Designing a minibinder against MraZ

The target is the transcriptional regulator MraZ from Candidatus Marinimicrobia.

Target sequence: MTPEPNSFLGEYRYTIDEKGRVNVPAPFRKVLHPANNRTFVISKSIAKDKCLVAMPFEEWSLFEENLTRKLLRMNPIDQKWLRDLTRYATICRYDSQGRITIPKSLLEVAGLTNDAVIIGMLKQIEIWDPGELDKKSSDDEKLTEEQLAALAEKIVL

Starting binder sequence: SAEQAYFTRMFKLIMRAQAKVIQRKLGNEEALQKFEKAIEKITKKLEQPGVSPEEREKLGDEGWDAFYDIMDEYGDEDDEDVEAYRDQRRNRR

Here is the predicted structure of the unmutated complex.
């Protein structure tokens, strides 16, 4: 743990320019260890959410290692899912102005056009089209008491 | 130092990943060898005792610059990923 923040927290809105460039929030840039050298891996969400996920390179490496251990290489569904994930995963570095360039294929997968909502999710970042985020919020807003209890037990708080 | 060792390990991992990108996108042995030689030189500097945090960051930047230079010199102008790398390039002037 350092004196700098070590988690991505908060929500930010930025425009996406014609070349697919979008700002990385300054507070998120301060989370990165200097050894990371401003490096993210951007990929599609592993859930069925229509968004992008950006991880610092070292978090992606841990995620990738964990996936390799847990997925059955012989399972056709796991192989298709893994192929979809890794096919679009892109190693990006933000520039001196704090912007990353998101490939067009990833923008299309997430429905991103003119605006991005960037959300800190502790060890990773989500990048959403505002309209898709609104749809997700409406669909998922209601958790039952049973679901909340199960989540609390799973987290072991 | 432990911090220097961690930086060097992270640098190597990132550059190894970028070497795989070079191999997949370009399929060009000359490009790969040129990149790997540049990274080897930078790695030796990172492994010297007494490298300051500022020097480590600059060396990391040099590794990325080497990657961008390879993609610029050998990259297909029609490739969307190559164009994205050019947008990420640091000012070399």
């Amino acid at each position: 743990m350092t004196p700098e923040p070590n988690s991505f927290l908060g929500e930010y809105r930025y425009t996406i320019d014609e070349k697919g460039r979008v700002n990385v929030p300054a507070p998120f840039r301060k989370v990165l260890h200097p050894a990371n050298n401003r490096t993210f891996v951007i990929s599609k969400s592993i859930a069925k959410d229509k968004c992008l996920v950006a991880m610092p390179f070292e978090e992606w490496s841990l995620f990738e290692e964990n996936l390799t251990r847990k997925l059955l290489r012989m399972n056709p569904i796991d192989q298709k899912w893994l192929r979809d994930l890794t096919r679009y995963a892109t190693i990006c570095r933000y520039d001196s102005q704090g912007r990353i360039t998101i490939p067009k294929s990833l923008l299309e997968v997430a429905g991103l056009t003119n605006d991005a909502v960037i959300i800190g999710m502790l060890k990773q970042i989500e990048i959403w089209d505002p309209g898709e985020l609104d749809k997700k919020s409406s669909d998922d807003e209601k958790l039952t008491e049973e679901q909340l209890a199960a989540l609390a037990e799973k987290i072991v708080l | 130092s432990a911090e220097q060792a961690y930086f060097t390990r992270m640098f190597k991992l990132i550059m190894r990943a970028q070497a795989k990108v070079i191999q997949r996108k370009l399929g060009n042995e000359e490009a790969l060898q040129k990149f790997e030689k540049a990274i080897e030189k930078i790695t030796k500097k990172l492994e010297q005792p007494g490298v300051s945090p500022e020097e480590r960051e600059k060396l990391g930047d040099e590794g990325w610059d080497a990657f961008y230079d390879i993609m610029d010199e050998y990259g297909d102008e029609d490739d969307e990923d190559v164009e994205a790398y050019r947008d990420q390039r640091r000012n070399r002037r």

Every structure here is predicted, and every binding outcome is computed from those structures rather than measured.

With Y to F at position 6 and D to Y at position 61, predicted binding comes out far weaker than for the starting design, our first baseline. Binder Y6, in helix 1, originally rests against target H33 and A35, while D61, in helix 3, forms salt bridges with target R38 and R93. The variant cannot be placed reliably on the target. Losing the charge pairing is a plausible cause, but the two swaps cannot be separated.

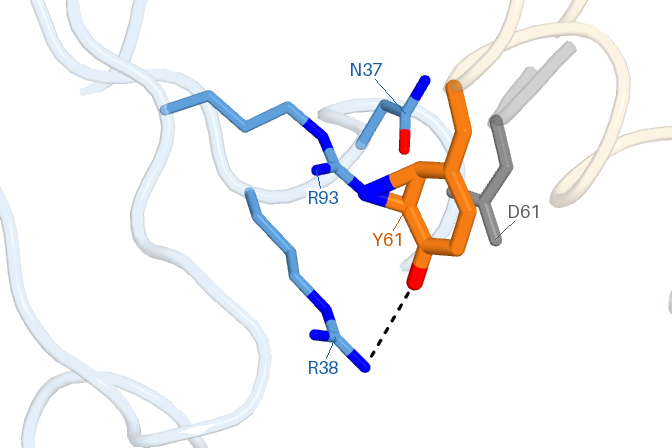
D to Y at binder position 61, with the old side chain gray, the new one orange, and target N37, R38 and R93 blue. Each close-up shows one of several predicted models, with close polar atoms joined by dashes; the text goes by what most predictions agree on, which may be fewer bonds.

Consider I to Y at position 14, in helix 1. Relative to the baseline, predicted affinity is sharply lowered. The isoleucine sits against target T39 and F57, and with tyrosine no dependable bound arrangement emerges. The larger, more polar side chain may not fit there.

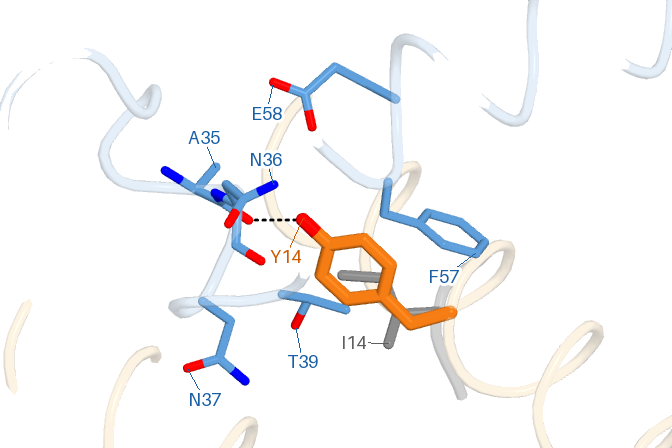
I to Y at binder position 14, near target T39, F57 and E58.

For binding to the target, D to S at position 87, in helix 4, is predicted to be neutral. The aspartate lies against target K19, whereas serine only grazes target K19, R21 and T101. Binder Y85 also gains contact with target T90. The aspartate seems to contribute little, and the baseline stands.

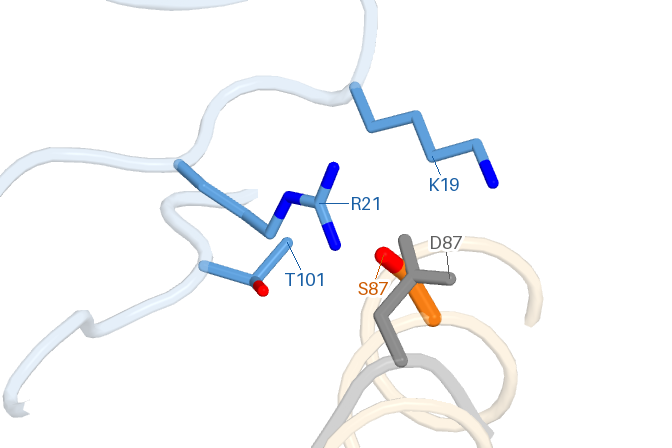
D to S at binder position 87, near target K19, R21 and T101.

The variant with W to S at position 64 probably binds less strongly, as modelled. This helix 3 tryptophan spans target T39, I91 and R93. Serine leaves the binder's placement uncertain, presumably because it cannot replace the broad ring surface.

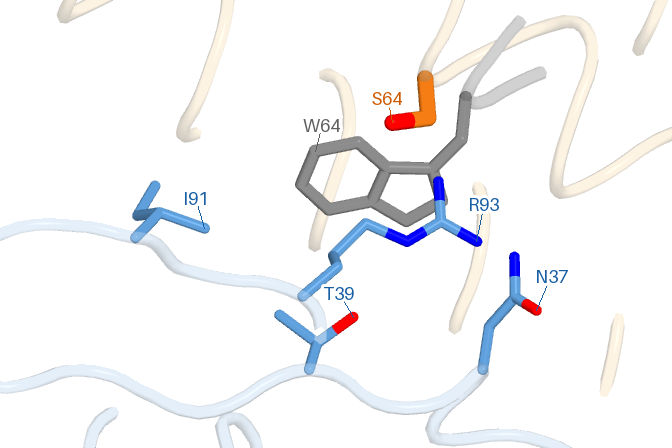
W to S at binder position 64, near target T39, I91 and R93.

The variant with Q to L at position 88, in helix 4, is expected to bind about as well as the baseline. Glutamine leans on target T101, while leucine just brushes target R93 and T101. Binder L13 picks up target F57, but there is no net benefit and the swap is dropped.

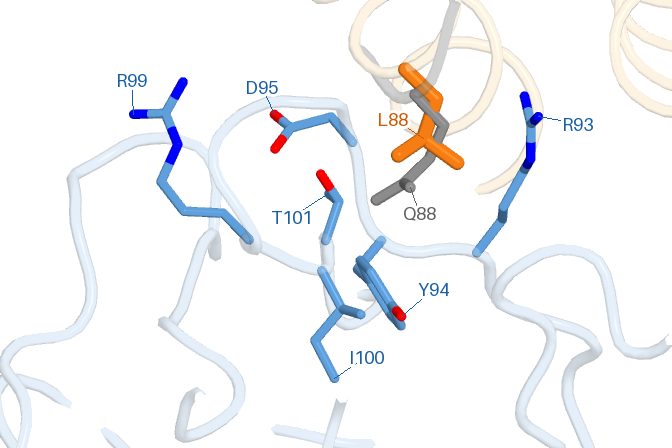
Q to L at binder position 88, near target R93 and T101.

Modelling Q to Y at position 88 suggests essentially unchanged binding. Tyrosine trades the contact with target T101 for a hydrogen bond to R93 and packing along target R93, Y94 and D95. Binder E80 adds a salt bridge to target K104. Extra contacts need not improve a design, and glutamine stays.

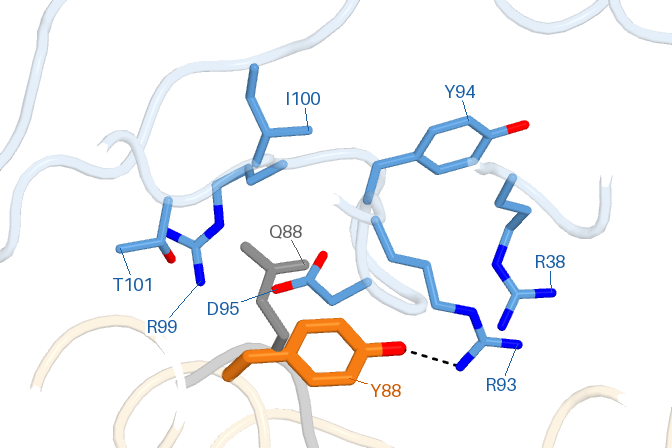
Q to Y at binder position 88, near target R93, Y94, D95 and T101.

With E to I at position 3, in helix 1, computed binding comes out far weaker than for the baseline. The glutamate has no persistent target contact, yet the variant lacks a reliable bound position. The contacts do not explain this result.

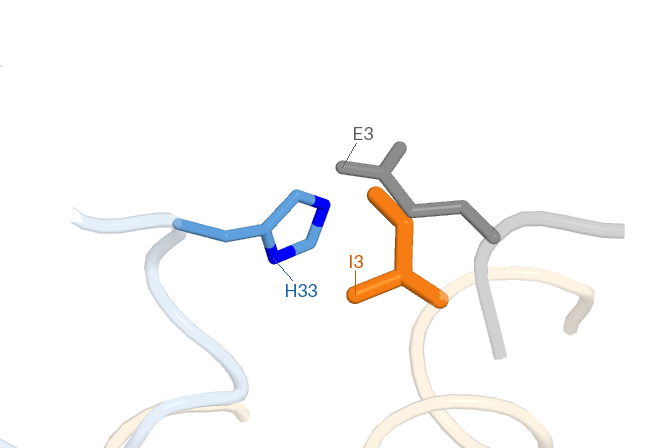
E to I at binder position 3, near target H33.

Consider F to L at position 7, in helix 1. Predicted affinity falls far below the baseline's. Phenylalanine covers target A35, and with leucine the binder's placement becomes unclear. Both are hydrophobic, so the ring's size or flat shape may matter.

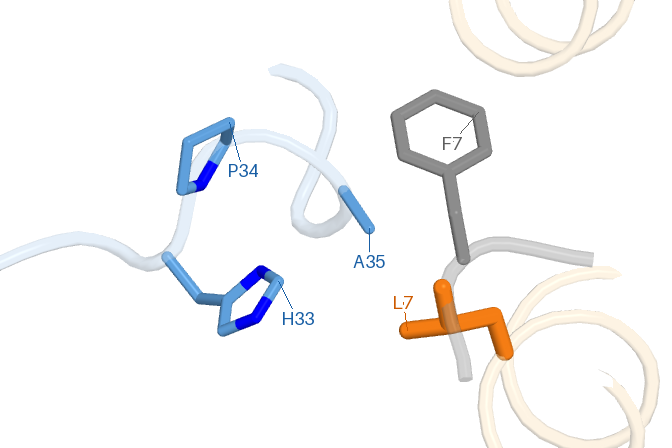
F to L at binder position 7, near target H33, P34 and A35.

For binding to the target, Q to L at position 18, in helix 1, is predicted to be highly beneficial. Both side chains meet target I91, but leucine plausibly suits that hydrophobic partner better than a polar amide does. Binder L13 also reaches target F57, and binder Y85 gains a hydrogen bond to the backbone of target I91. This variant becomes the baseline.

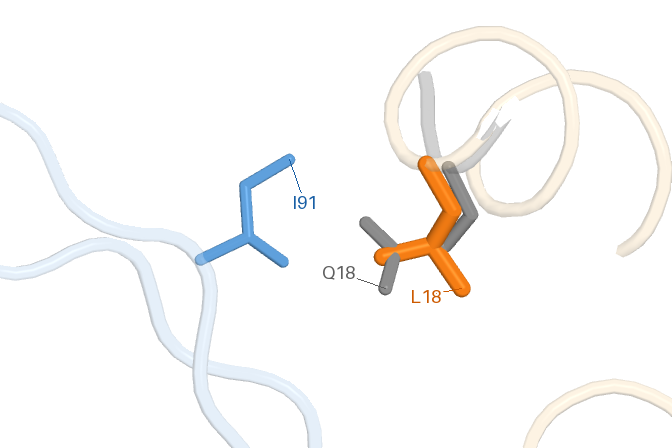
Q to L at binder position 18, near target I91.

The variant with D to E at position 87 probably binds more strongly, according to the prediction. Glutamate keeps the baseline's contacts with target K19 and T101 and adds a salt bridge to target R21, apparently because its extra carbon brings the charge within reach. Next door, binder Q88 gains hydrogen bonds to the target backbone at R99 and T101, and binder R90 no longer sits near the like charge of target K19. The swap is carried forward.

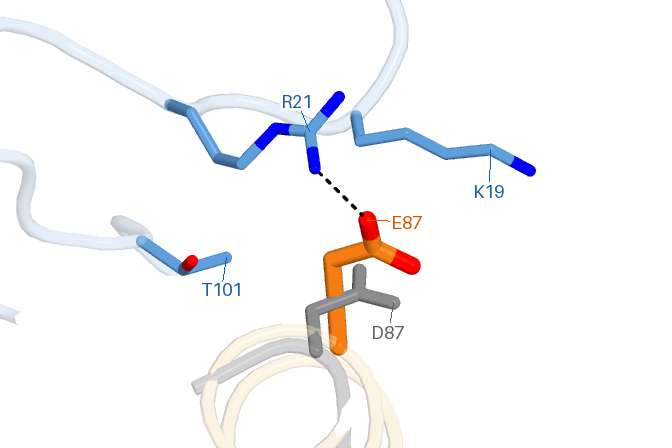
D to E at binder position 87, near target K19, R21 and T101.

The variant with Y to F at position 85, in helix 4, is expected to bind less avidly than the baseline. The ring still touches target I91, but the hydrogen bond to that residue's backbone disappears with the hydroxyl. That loss seems to outweigh new polar contacts from binder D61 and E80.

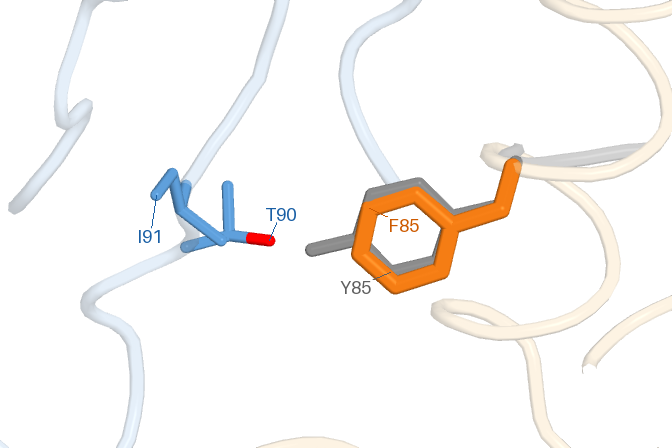
Y to F at binder position 85, near target T90 and I91.

Modelling N to R at position 91, in helix 4, suggests little change in binding. The asparagine hydrogen-bonds to target R21 and touches target D95, whereas arginine finds no lasting partner. Binder I14 gains contact with target N36. The asparagine's contacts appear dispensable, though it stays in the baseline.

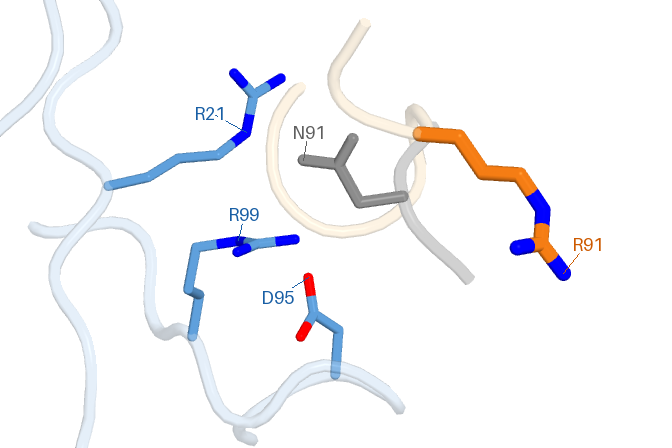
N to R at binder position 91, near target R21, D95 and R99.

With Q to M at position 88, predicted binding comes out weaker than for the baseline. By now the glutamine hydrogen-bonds to the target backbone at R93, R99 and T101, and to the T101 side chain. Methionine offers only packing, against target C92 and T101. The earlier swaps here came before this network formed, which may be why they were tolerated.

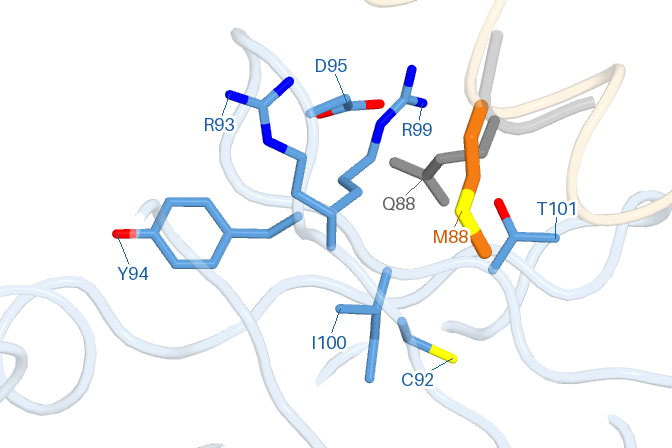
Q to M at binder position 88, near target C92, R93, R99 and T101.

Consider G to F at position 60, in helix 3, together with E to D at position 87. Computed affinity is greatly lowered relative to the baseline. Phenylalanine presses against target N37, which glycine hardly reaches, while the shorter acid loses the salt bridge to target R21. Hydrogen bonds from binder D61 to target N37 and from binder W64 to target T39 also vanish, although W64 gains one to N37. Undoing the earlier gain at position 87 probably contributes, but the ring's share is unknown.

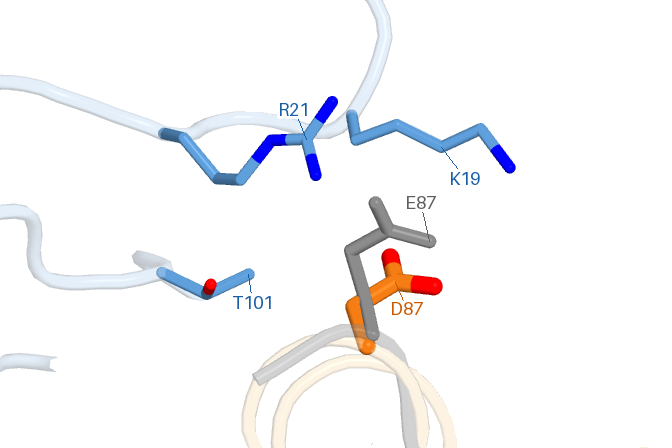
E to D at binder position 87, near target K19, R21 and T101.

For binding to the target, Y to L at position 85 is predicted to be detrimental. Leucine scarcely reaches target I91 and cannot hydrogen-bond to its backbone, and binder D81 loses contact with target P103. New polar contacts from binder E80 and E87 apparently do not compensate. As with phenylalanine, the missing hydroxyl is a likely cause.

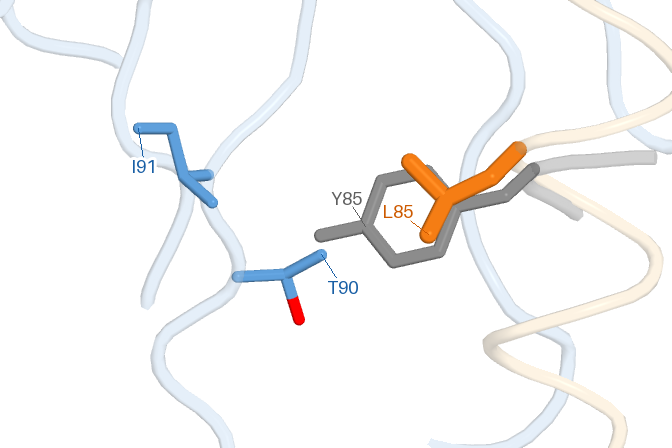
Y to L at binder position 85, near target T90 and I91.

The variant with F to H at position 7 and V to A at position 21, both in helix 1, probably binds about as strongly as the baseline, as modelled. Histidine preserves the contact with target A35, and alanine gives up only a glancing touch on target I91. This fits a preference for a flat ring at position 7, though the swaps are not isolated. Neither is kept.

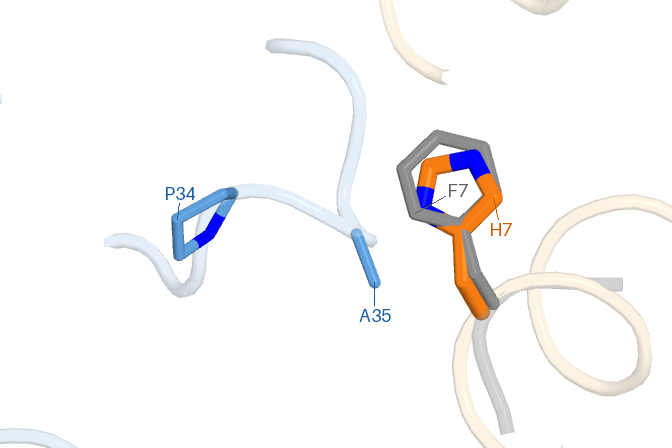
F to H at binder position 7, near target P34 and A35.

The variant with A to M at position 17 and E to D at position 80 is expected to bind more avidly than the baseline. In helix 1, alanine touches only target F57, whereas methionine extends across the hydrophobic patch of target V41, F57, W60 and I91. In helix 4, aspartate keeps the contact with target K104 and the hydrogen bond to the S105 backbone, and adds packing against S105. Binder Y68 also meets target R93. Fuller hydrophobic coverage is an appealing explanation, but neither swap can be credited alone. Both are kept.

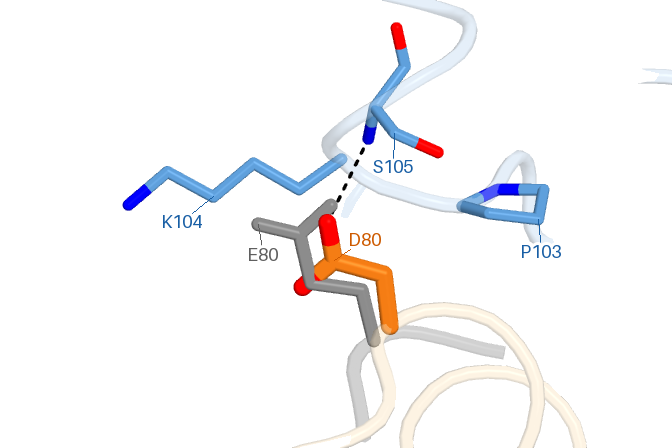
E to D at binder position 80, near target P103, K104 and S105.

This last variant is the best overall, combining A to M at position 17, Q to L at position 18, E to D at position 80 and D to E at position 87. It is predicted to bind far better than the start, with a confidently modelled interface.

Final binder sequence: SAEQAYFTRMFKLIMRMLAKVIQRKLGNEEALQKFEKAIEKITKKLEQPGVSPEEREKLGDEGWDAFYDIMDEYGDEDDDDVEAYREQRRNRR

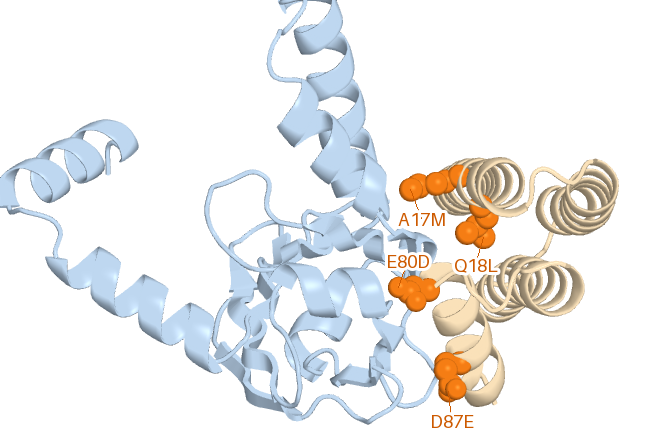
The final complex, with the target pale blue, the binder pale orange, and side chains that differ from the start as orange spheres.

The predictions favor a binder that covers the target's hydrophobic surface around F57 and I91. That means leucine at binder position 18, isoleucine at 14 and tryptophan at 64, with methionine at 17 favored when paired with aspartate at 80. A flat ring at position 7 appears to suit target A35.

Around that core, they favor polar groups with the right reach: binder E87 for target R21, the hydroxyl of binder Y85 for the target I91 backbone, and the amide of binder Q88 for the target backbone at R93, R99 and T101. They argue against removing those groups once their bonds have formed, and against tyrosine at 14, serine at 64, leucine at 7 or isoleucine at 3. Binder Y6, G60 and D61 are safest left alone, though the evidence there comes only from paired swaps.